The target was a DUF6875 domain-containing protein from Burkholderiaceae.

Target sequence: MAMRPTQSEPLSFEEASVSKDLAKVISWIEHFLSNPHADLGRAGDVCPFARTAMLKQSFEFYLNHSESVQDLSRDIEMHMEQFHRSDTDHDIYRCRIVVPTHLEEAASAVEYVQKRLKPGFVERRLMVGQFYRGCEEPGLWNRHFRPLQSPVPLIAIRHMVPTDIAFLYNNERYTRTYLEEFGRRGHIALQQFEAAMETSK

Starting nanobody sequence: QVQLQESGGGLVQPGGSLRLSCAASGDLDIIFITGWYRQSPGKQRELVATIDEDGRTDHVYSVKGRFTISRENAKNAWYLQMNSLKPEDTGVYYCHANLFFKGESWGQGTQVTVSS

A model of the two together, with the target as the first chain:
């Protein structure tokens, strides 16, 4: 029985670039997330934070060798706690990327894990996202756009920011937690989100 | 809907100081993260420093300890104090803002030239 290793330090960009899977992720961040897109439905980059995070080298890359969805879920929960405890200066650009490499059904696994763990992330003022090749989650500003399609299945972990109301507003418990964290700025962001959705139709 | 205007650039000798200012106008409620970028001749635009609405700052390694970003929320302005200037700091400096759900806004740029 193989022991499931827990990687204690993230891979550097240089180390990640020689990994087959992580090299694809880095290229995707650089060429997709960090740029405008014709189908996005608003001005700016696909992800408003990715270009700065790349420039600051604030991505933390992990390869995950779990062989079951249950082990992946446990490992992502451990990542959540470690990310939370190891916060230095509350860098909003810090983003942990975890790529499962030993799962037959990795796309469905990251989907399941994200859904299951999202409440715990939100409680800690963190966000967890799922990405994979066929992800059908529509874009906020164009329902035909698919911003969560990545070259390999992955989980992203980061700090909650005021624009995250777009992903929390339809759940009363999440919205309450969000507003407790951001206060007046959170109410403003919610109002701006609602106004922006009206314009985009 | 957000206009940014830089001021404070100019010519300065090595070791000197400049203070850049950015004033924002328009829909000020959608501004949440602000900063400064620069572009040296023949190079890509690079981050210099950011400051969020809570006053948390970040500076790139090459300017840490010499440059200080600050933000005056009541005036919707932010500043870059540049001390101990070096010839490699020469470039066009742009103020920048991330906007709630509207992308980002940039100023027109102000020239900083450090030469003897």
């Amino acid at each position: 029985m193989a022991m499931r290793p827990t990687q204690s330090e993230p891979l550097s960009f240089e180390e990640a670039s020689v990994s087959k899977d992580l090299a694809k992720v880095i290229s995707w961040i650089e060429h997709f997330l960090s740029n405008p897109h014709a189908d996005l439905g608003r001005a700016g980059d696909v992800c408003p934070f990715a270009r700065t995070a790349m420039l600051k080298q604030s991505f933390e890359f992990y390869l995950n060798h779990s062989e079951s969805v249950q082990d992946l879920s446990r490992d992502i929960e451990m990542h959540m706690e470690q990310f939370h405890r190891s916060d230095t200066d509350h860098d909003i650009y810090r983003c942990r990327i975890v790529v499962p490499t030993h799962l037959e059904e990795a796309a469905s696994a990251v989907e399941y894990v994200q859904k299951r763990l999202k409440p715990g992330f939100v409680e800690r003022r963190l966000m967890v996202g799922q990405f994979y090749r066929g992800c059908e989650e529509p874009g906020l500003w164009n329902r035909h756009f698919r911003p969560l399609q990545s070259p390999v299945p992955l989980i992203a972990i980061r700090h909650m920011v005021p624009t995250d109301i777009a992903f929390l507003y339809n759940n009363e418990r999440y919205t309450r937690t969000y507003l407790e964290e951001f206060g007046r700025r959170g109410h403003i962001a919610l109002q701006q989100f609602e106004a922006a959705m009206e314009t985009s139709k | 809907q957000v206009q940014l205007q830089e001021s404070g650039g100019g010519l300065v000798q090595p070791g000197g100081s400049l203070r850049l200012s950015c004033a924002a106008s328009g829909d000020l409620d959608i501004i949440f993260i602000t900063g400064w970028y620069r572009q040296s001749p023949g190079k890509q635009r690079e981050l210099v420093a950011t400051i969020d609405e809570d006053g948390r700052t970040d500076h790139v390694y090459s300017v840490k300890g010499r440059f200080t970003i600050s933000r005056e929320n009541a005036k919707n302005a932010w500043y870059l104090q540049m001390n101990s200037l070096k010839p490699e700091d020469t470039g066009v400096y742009y103020c920048h803002a991330n906007l709630f759900f509207k992308g980002e806004s940039w100023g027109q740029g102000t020239q900083v030239t450090v030469s003897s």

All structures and effects on binding were computed predictions, not measurements.

## Trial 1: position 101

The first change was serine in place of Phe101, a binder CDR3 residue that lay against the target's Trp141, Thr163, Ile165, Gln192 and Phe193. When it was introduced into the starting design, predicted binding was greatly weakened. The variant could not be placed reliably on the target, probably because small, polar serine cannot fill this largely hydrophobic pocket. The starting design remained the running best.

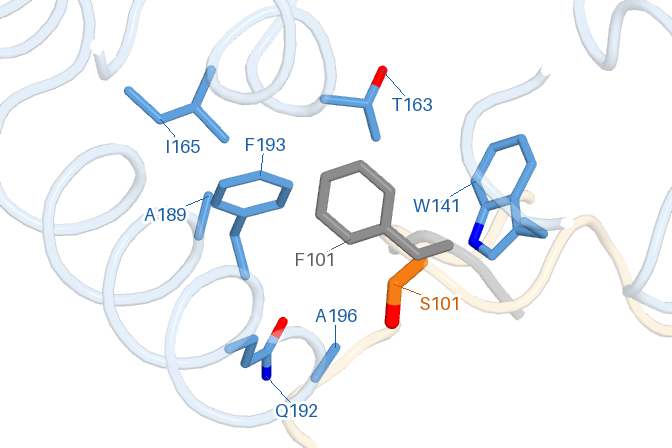
Serine (orange) in place of binder Phe101 (gray), with target residues including Trp141, Ile165 and Phe193 in blue. Each close-up shows one of several predicted models, with close polar atoms joined by dashes; the text counts only contacts that most of the models share.

## Trial 2: positions 31, 53 and 56

The binder received valine in place of Ile31 and leucine in place of both Glu53 and Arg56. Target Arg185 had made a backbone hydrogen bond with Ile31 and a salt bridge with Glu53, while target His90 had touched Arg56. With these changes, affinity was expected to fall sharply. No dependable binding arrangement emerged. Leucines may have suited these polar partners poorly, though no change was isolated.

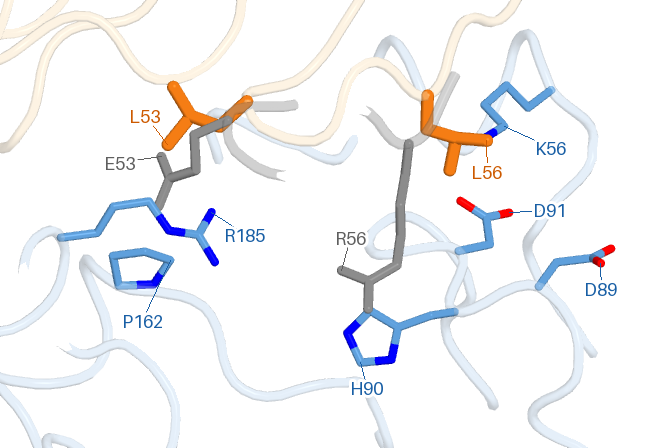
Leucine in place of binder Glu53 and Arg56, with target His90 and Arg185.

## Trial 3: position 56

Histidine in place of Arg56 altered only the binder's CDR2 contact with target His90. The variant roughly matched the running best in predicted binding and was not kept. The histidine hydrogen-bonded to the backbone of target Asp89, while binder Glu53 lost its salt bridge to target Arg185. Gain and loss may have cancelled.

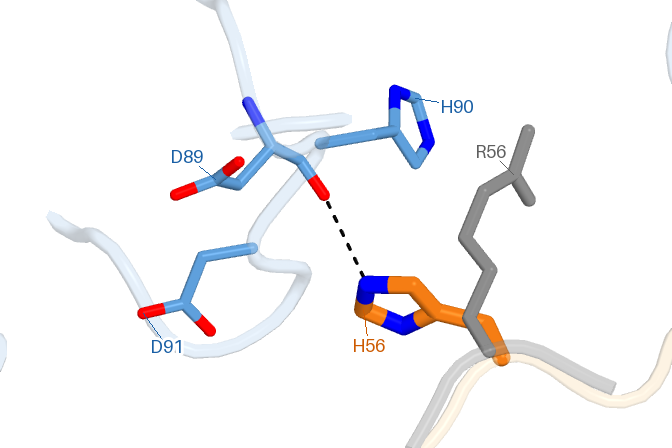
Histidine in place of binder Arg56, with target Asp89, His90 and Asp91.

## Trial 4: position 56 again

Here asparagine in place of Arg56, the binder's contact with target His90, was examined. Modelled binding was essentially unaffected, and the running best stood. Asparagine found no lasting partner, suggesting that the arginine's contact contributed little.

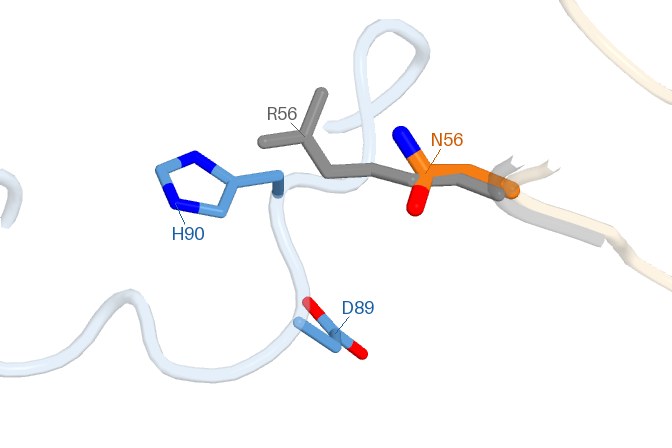
Asparagine in place of binder Arg56, with target Asp89 and His90.

## Trial 5: position 104

Aspartate in place of Glu104 shortened a binder side chain that formed a salt bridge with target Arg51 and lay near the like-charged target Asp45. Owing to this change, the complex was predicted to weaken. The aspartate rested against target Gly44, apparently too short to keep the bridge. Some packing was gained elsewhere, but binder Tyr37 lost its hydrogen bond to target Thr52. The change was dropped.

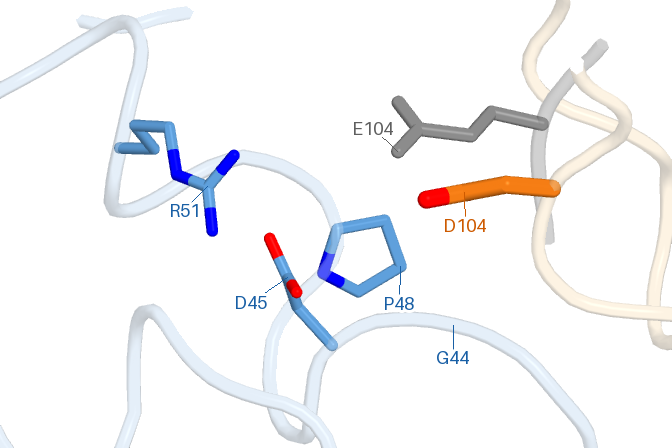
Aspartate in place of binder Glu104, with target Gly44, Asp45 and Arg51.

## Trial 6: positions 29, 32 and 103

The binder took asparagine in place of Asp29, leucine in place of Phe32 and phenylalanine in place of Gly103. Phe32 had pressed against target Phe49 and Thr163, whereas Asp29 had only grazed target Arg185, Ile188 and Gln192, and Gly103 target Ala43 and Gly44. When these changes entered the running best, computed binding became much weaker, with no trustworthy structure. Losing the ring at 32 or adding bulk at 103 could have been responsible.

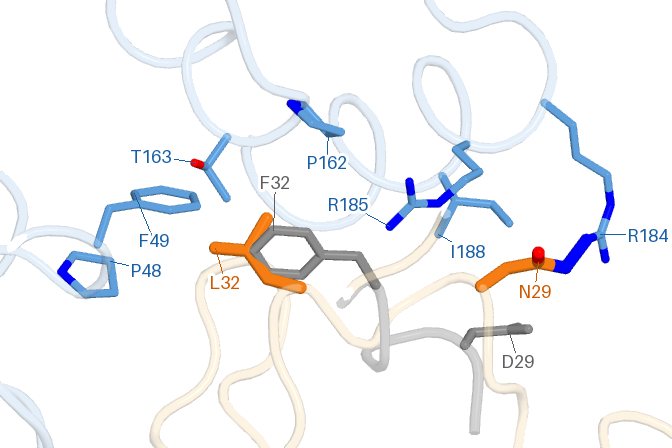
Leucine in place of binder Phe32 and asparagine in place of Asp29, with target Phe49, Thr163 and Arg185.

## Trial 7: positions 27, 33 and 50

Next came threonine in place of Asp27, phenylalanine in place of Ile33 and isoleucine in place of Thr50. Binder Ile33 had sat against target Phe49 and Ile92, while Asp27 and Thr50 had brushed target Gln192 and Tyr93, respectively. With this combination, affinity was predicted to decrease steeply. The binder's placement was uncertain, so contacts offered no explanation.

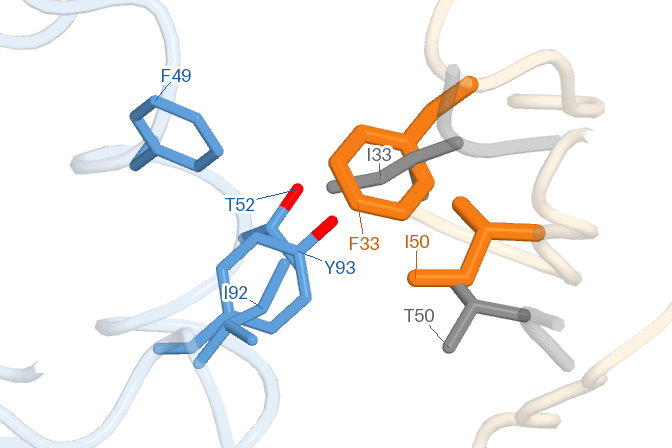
Phenylalanine in place of binder Ile33 and isoleucine in place of Thr50, with target Phe49, Ile92 and Tyr93.

## Trial 8: positions 29, 30 and 101

This binder carried histidine in place of the peripheral Asp29, arginine in place of Ile30 and tyrosine in place of Phe101. Ile30 had touched target Gln192, and Phe101 had filled the pocket at target Trp141. The set fell far short of the running best in predicted binding and gave no reliable complex. Burying tyrosine's hydroxyl may have been costly, as may adding positive charge near the target's arginines.

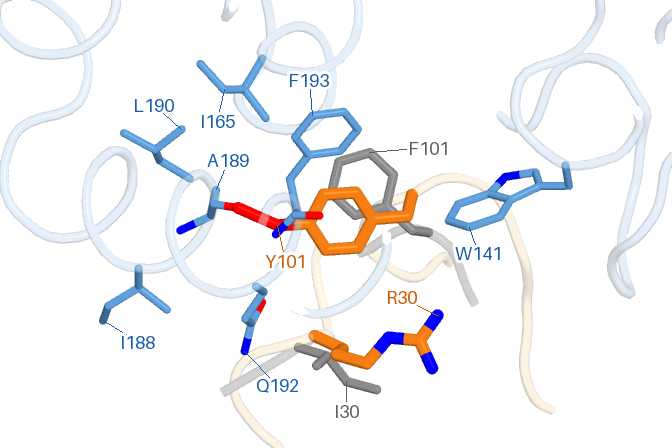
Tyrosine in place of binder Phe101 and arginine in place of Ile30, with target Trp141, Gln192 and Phe193.

## Trial 9: positions 31, 33 and 58

Here valine in place of Ile31, tyrosine in place of Ile33 and asparagine in place of Asp58 were examined. The binder's isoleucines had contacted target Arg185, Phe49 and Ile92, and its Asp58 had formed a salt bridge with target Lys56 near target Asp91. Predicted binding was diminished.

The tyrosine kept its predecessor's partners, and the asparagine hydrogen-bonded to target Lys56 and touched target Tyr93. However, the binder shifted, and its positions 31 and 37 lost their hydrogen bonds. Accommodating the larger ring may have caused the movement.

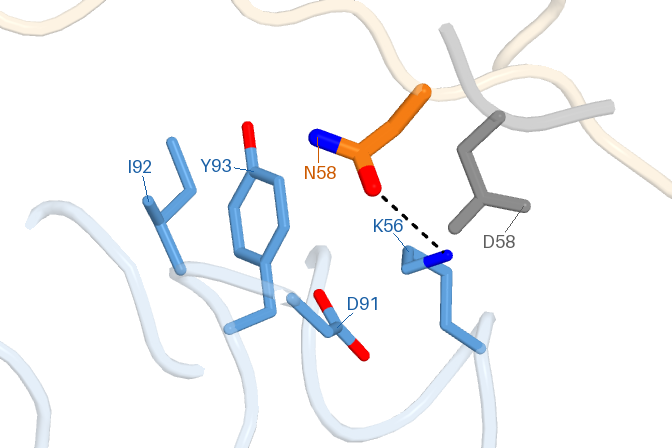
Asparagine in place of binder Asp58, with target Lys56, Asp91 and Tyr93.

## Trial 10: positions 34, 102 and 104

The binder changes were valine in place of Thr34, arginine in place of Lys102 and glycine in place of Glu104. Thr34 had lacked a regular partner, Lys102 had skimmed target Ala43, and Glu104 had paired with target Arg51. Following these changes, the modelled complex stayed about as strong as before, and none was kept. The new arginine hydrogen-bonded to target Gln192 and met target Ala196, while binder Asp29 paired with target Arg184. These gains may have offset the lost salt bridge.

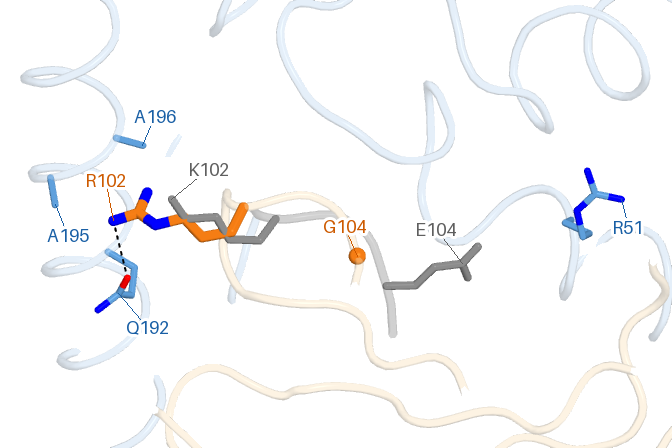
Arginine in place of binder Lys102 and glycine in place of Glu104, with target Arg51, Gln192 and Ala196.

## Trial 11: positions 29, 33 and 103

Serine in place of both Asp29 and Ile33 accompanied phenylalanine in place of Gly103. Of these binder residues, only Ile33 had made close contact, with target Phe49 and Ile92. When the set was introduced, predicted binding was severely weakened, and no clear arrangement was found. Lost hydrophobic packing at 33 and crowding at 103 were both plausible causes.

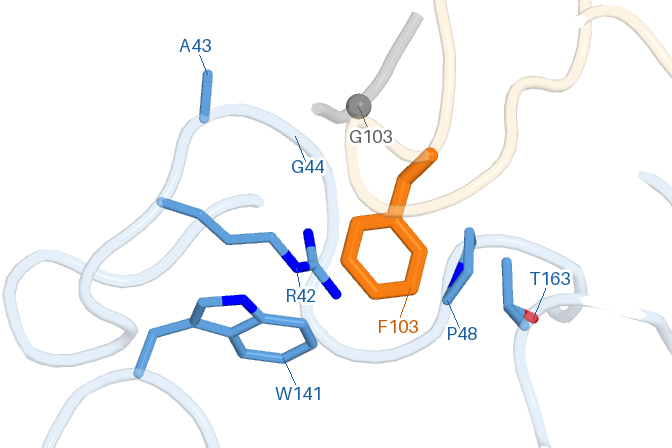
Phenylalanine in place of binder Gly103, with target Ala43, Gly44 and Pro48.

## Trial 12: positions 29, 53 and 104

The binder received arginine in place of the lightly engaged Asp29, aspartate in place of Glu53 and threonine in place of Glu104. The glutamates had paired with target Arg185 and Arg51, respectively. Given these changes, affinity was expected to drop greatly. The structure was unresolved, but a more positive binder may have suited this arginine-rich surface poorly.

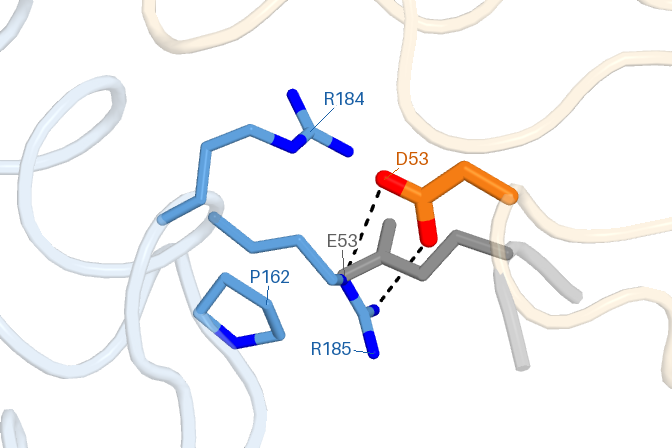
Aspartate in place of binder Glu53, with target Pro162, Arg184 and Arg185.

## Trial 13: positions 29, 56 and 100

This set combined tyrosine in place of Asp29, leucine in place of Arg56 and methionine in place of Phe100. The first two binder residues had made minor contacts, whereas Phe100 had nestled against target Pro162, Thr163, Ala189 and Gln192. The variant underperformed the running best in predicted binding and could not be positioned with confidence. Flexible methionine may have been a poor substitute for a flat ring.

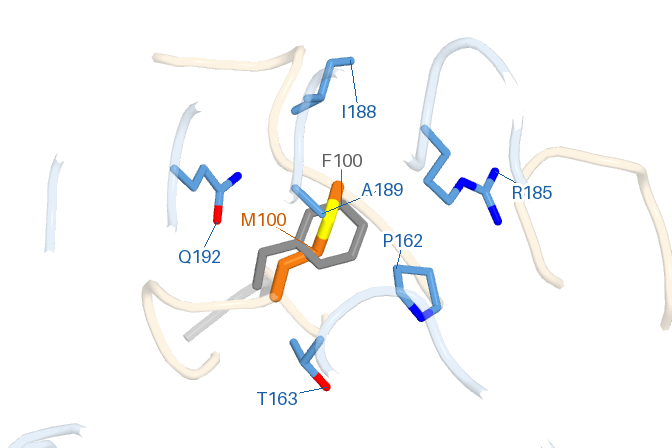
Methionine in place of binder Phe100, with target Pro162, Thr163, Ala189 and Gln192.

## Trial 14: positions 29, 101 and 103

Here glutamine in place of Asp29, isoleucine in place of Phe101 and serine in place of Gly103 were examined. Among these binder residues, only Phe101 had been closely engaged, beside target Trp141 and Phe193. Computed binding was greatly diminished, leaving no credible placement. Although not tested alone, branched isoleucine may have lacked the shape this pocket needs.

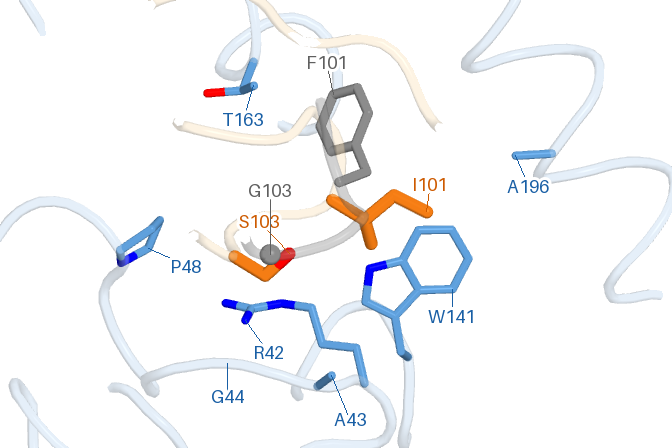
Isoleucine in place of binder Phe101 and serine in place of Gly103, with target Gly44, Trp141 and Thr163.

## Trial 15: positions 53, 98 and 104

The binder took tyrosine in place of Glu53 and aspartate in place of both Asn98 and Glu104. The glutamates had formed salt bridges with target Arg185 and Arg51, and Asn98 had grazed target Pro48 and Tyr93. Owing to these changes, the complex was predicted to strengthen, and all three were carried into the new running best.

The tyrosine lay against target Ile92, Val161, Pro162, Phe182 and Arg185, with a backbone hydrogen bond to that arginine. Binder Asp98 remained marginal, and Asp104 had no stable partner. The ring's reach into a hydrophobic patch was the likeliest explanation, since Asp104 alone had been unfavorable, but its effect was not separated from that of Asp98.

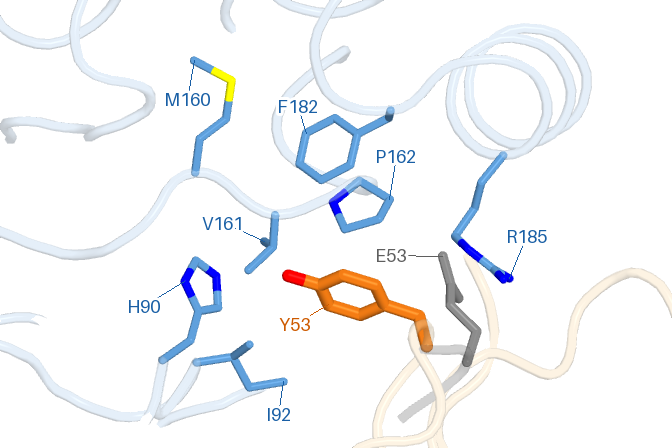
Tyrosine in place of binder Glu53, with target Ile92, Val161, Pro162, Phe182 and Arg185.

## Trial 16: position 58

Alanine in place of Asp58 removed a binder charge that paired with target Lys56 and lay close to target Asp91. When it was introduced into the running best, predicted binding improved, and the change was kept.

Alanine still touched target Lys56. Binder Asp29 gained a salt bridge to target Arg184 and contact with Ile188, and binder Phe32 reached target Pro162, although binder Ile33, Tyr37 and Leu47 gave up contacts. Relief of like-charge repulsion, together with this resettling, may have outweighed the lost salt bridge.

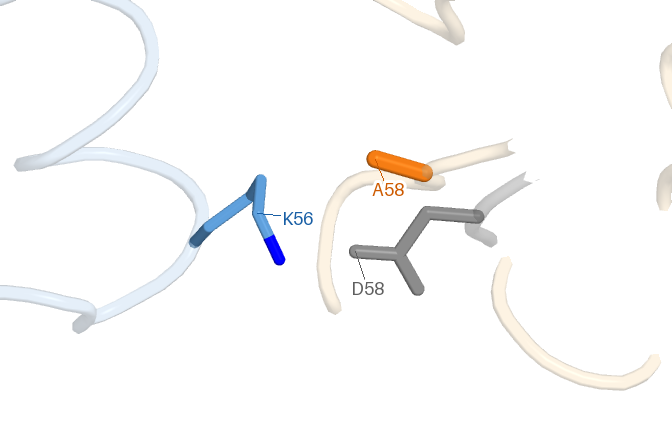
Alanine in place of binder Asp58, with target Lys56.

## Trial 17: position 102

Histidine in place of Lys102 altered a binder residue that now brushed target Gln192. With this change, affinity was expected to decrease, so lysine stayed. Histidine only skimmed target Gln192 and Ala196, while binder Phe100 lost contact with target Pro162 and Arg185, and binder Asp29 with target Ile188. The cost therefore seemed indirect, arising from looser packing nearby.

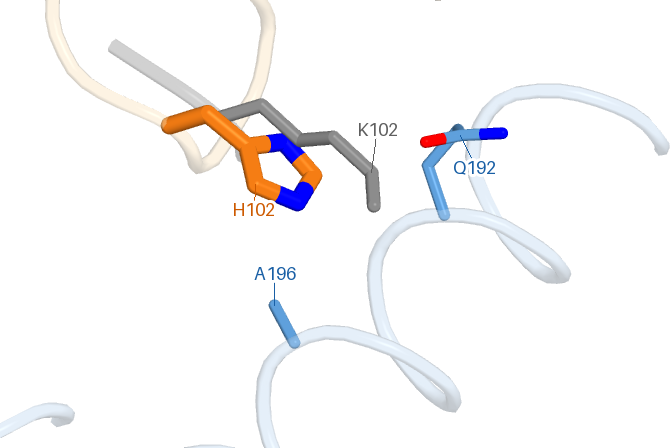
Histidine in place of binder Lys102, with target Gln192 and Ala196.

## Trial 18: positions 55, 56 and 100

This binder carried aspartate in place of Gly55, isoleucine in place of Arg56 and leucine in place of Phe100. Gly55 had lacked a steady partner, Arg56 had touched target His90, and Phe100 had spanned target Pro162, Thr163, Arg185, Ile188, Ala189 and Gln192. The set trailed the running best in predicted binding. Leucine kept only target Ala189 and Gln192, neither of the other new residues engaged, and binder Tyr53 lost target Val161. Reduced packing probably contributed.

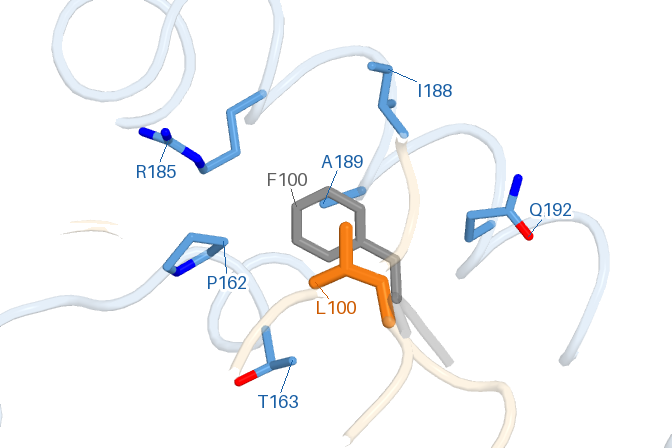
Leucine in place of binder Phe100, with target Pro162, Ala189 and Gln192.

## The resulting design

The best design overall came from trial 16 and was predicted to bind far better than the start. It carried tyrosine in place of Glu53, alanine in place of Asp58, and aspartate in place of both Asn98 and Glu104.

Final nanobody sequence: QVQLQESGGGLVQPGGSLRLSCAASGDLDIIFITGWYRQSPGKQRELVATIDYDGRTAHVYSVKGRFTISRENAKNAWYLQMNSLKPEDTGVYYCHADLFFKGDSWGQGTQVTVSS

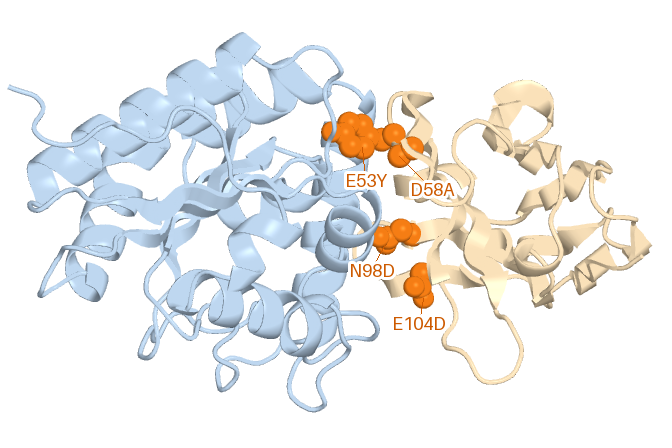
The final complex, with the target pale blue, the binder pale orange and the changed side chains as orange spheres.

The predictions favored an interface carried by the binder's aromatic side chains: Phe101 beside target Trp141, Ile165 and Phe193; Phe100 between target Pro162 and the helix bearing Ala189; Phe32 against target Phe49; and Tyr53 on the patch around target Val161 and Phe182. Around that core, they favored small, uncharged alanine at binder position 58, and the best model paired binder Asp29 and Asp54 with target Arg184 and Arg185. Binder position 56 tolerated other polar residues, and the original salt bridges could be traded for other contacts.

The predictions argued against serine at binder position 101, histidine at 102 and aspartate at 104 on its own. Less certainly, because those changes came in groups, they also discouraged bulk at 103, replacing Ile33, and exchanging the phenylalanines at 32, 100 or 101 even for other hydrophobic residues.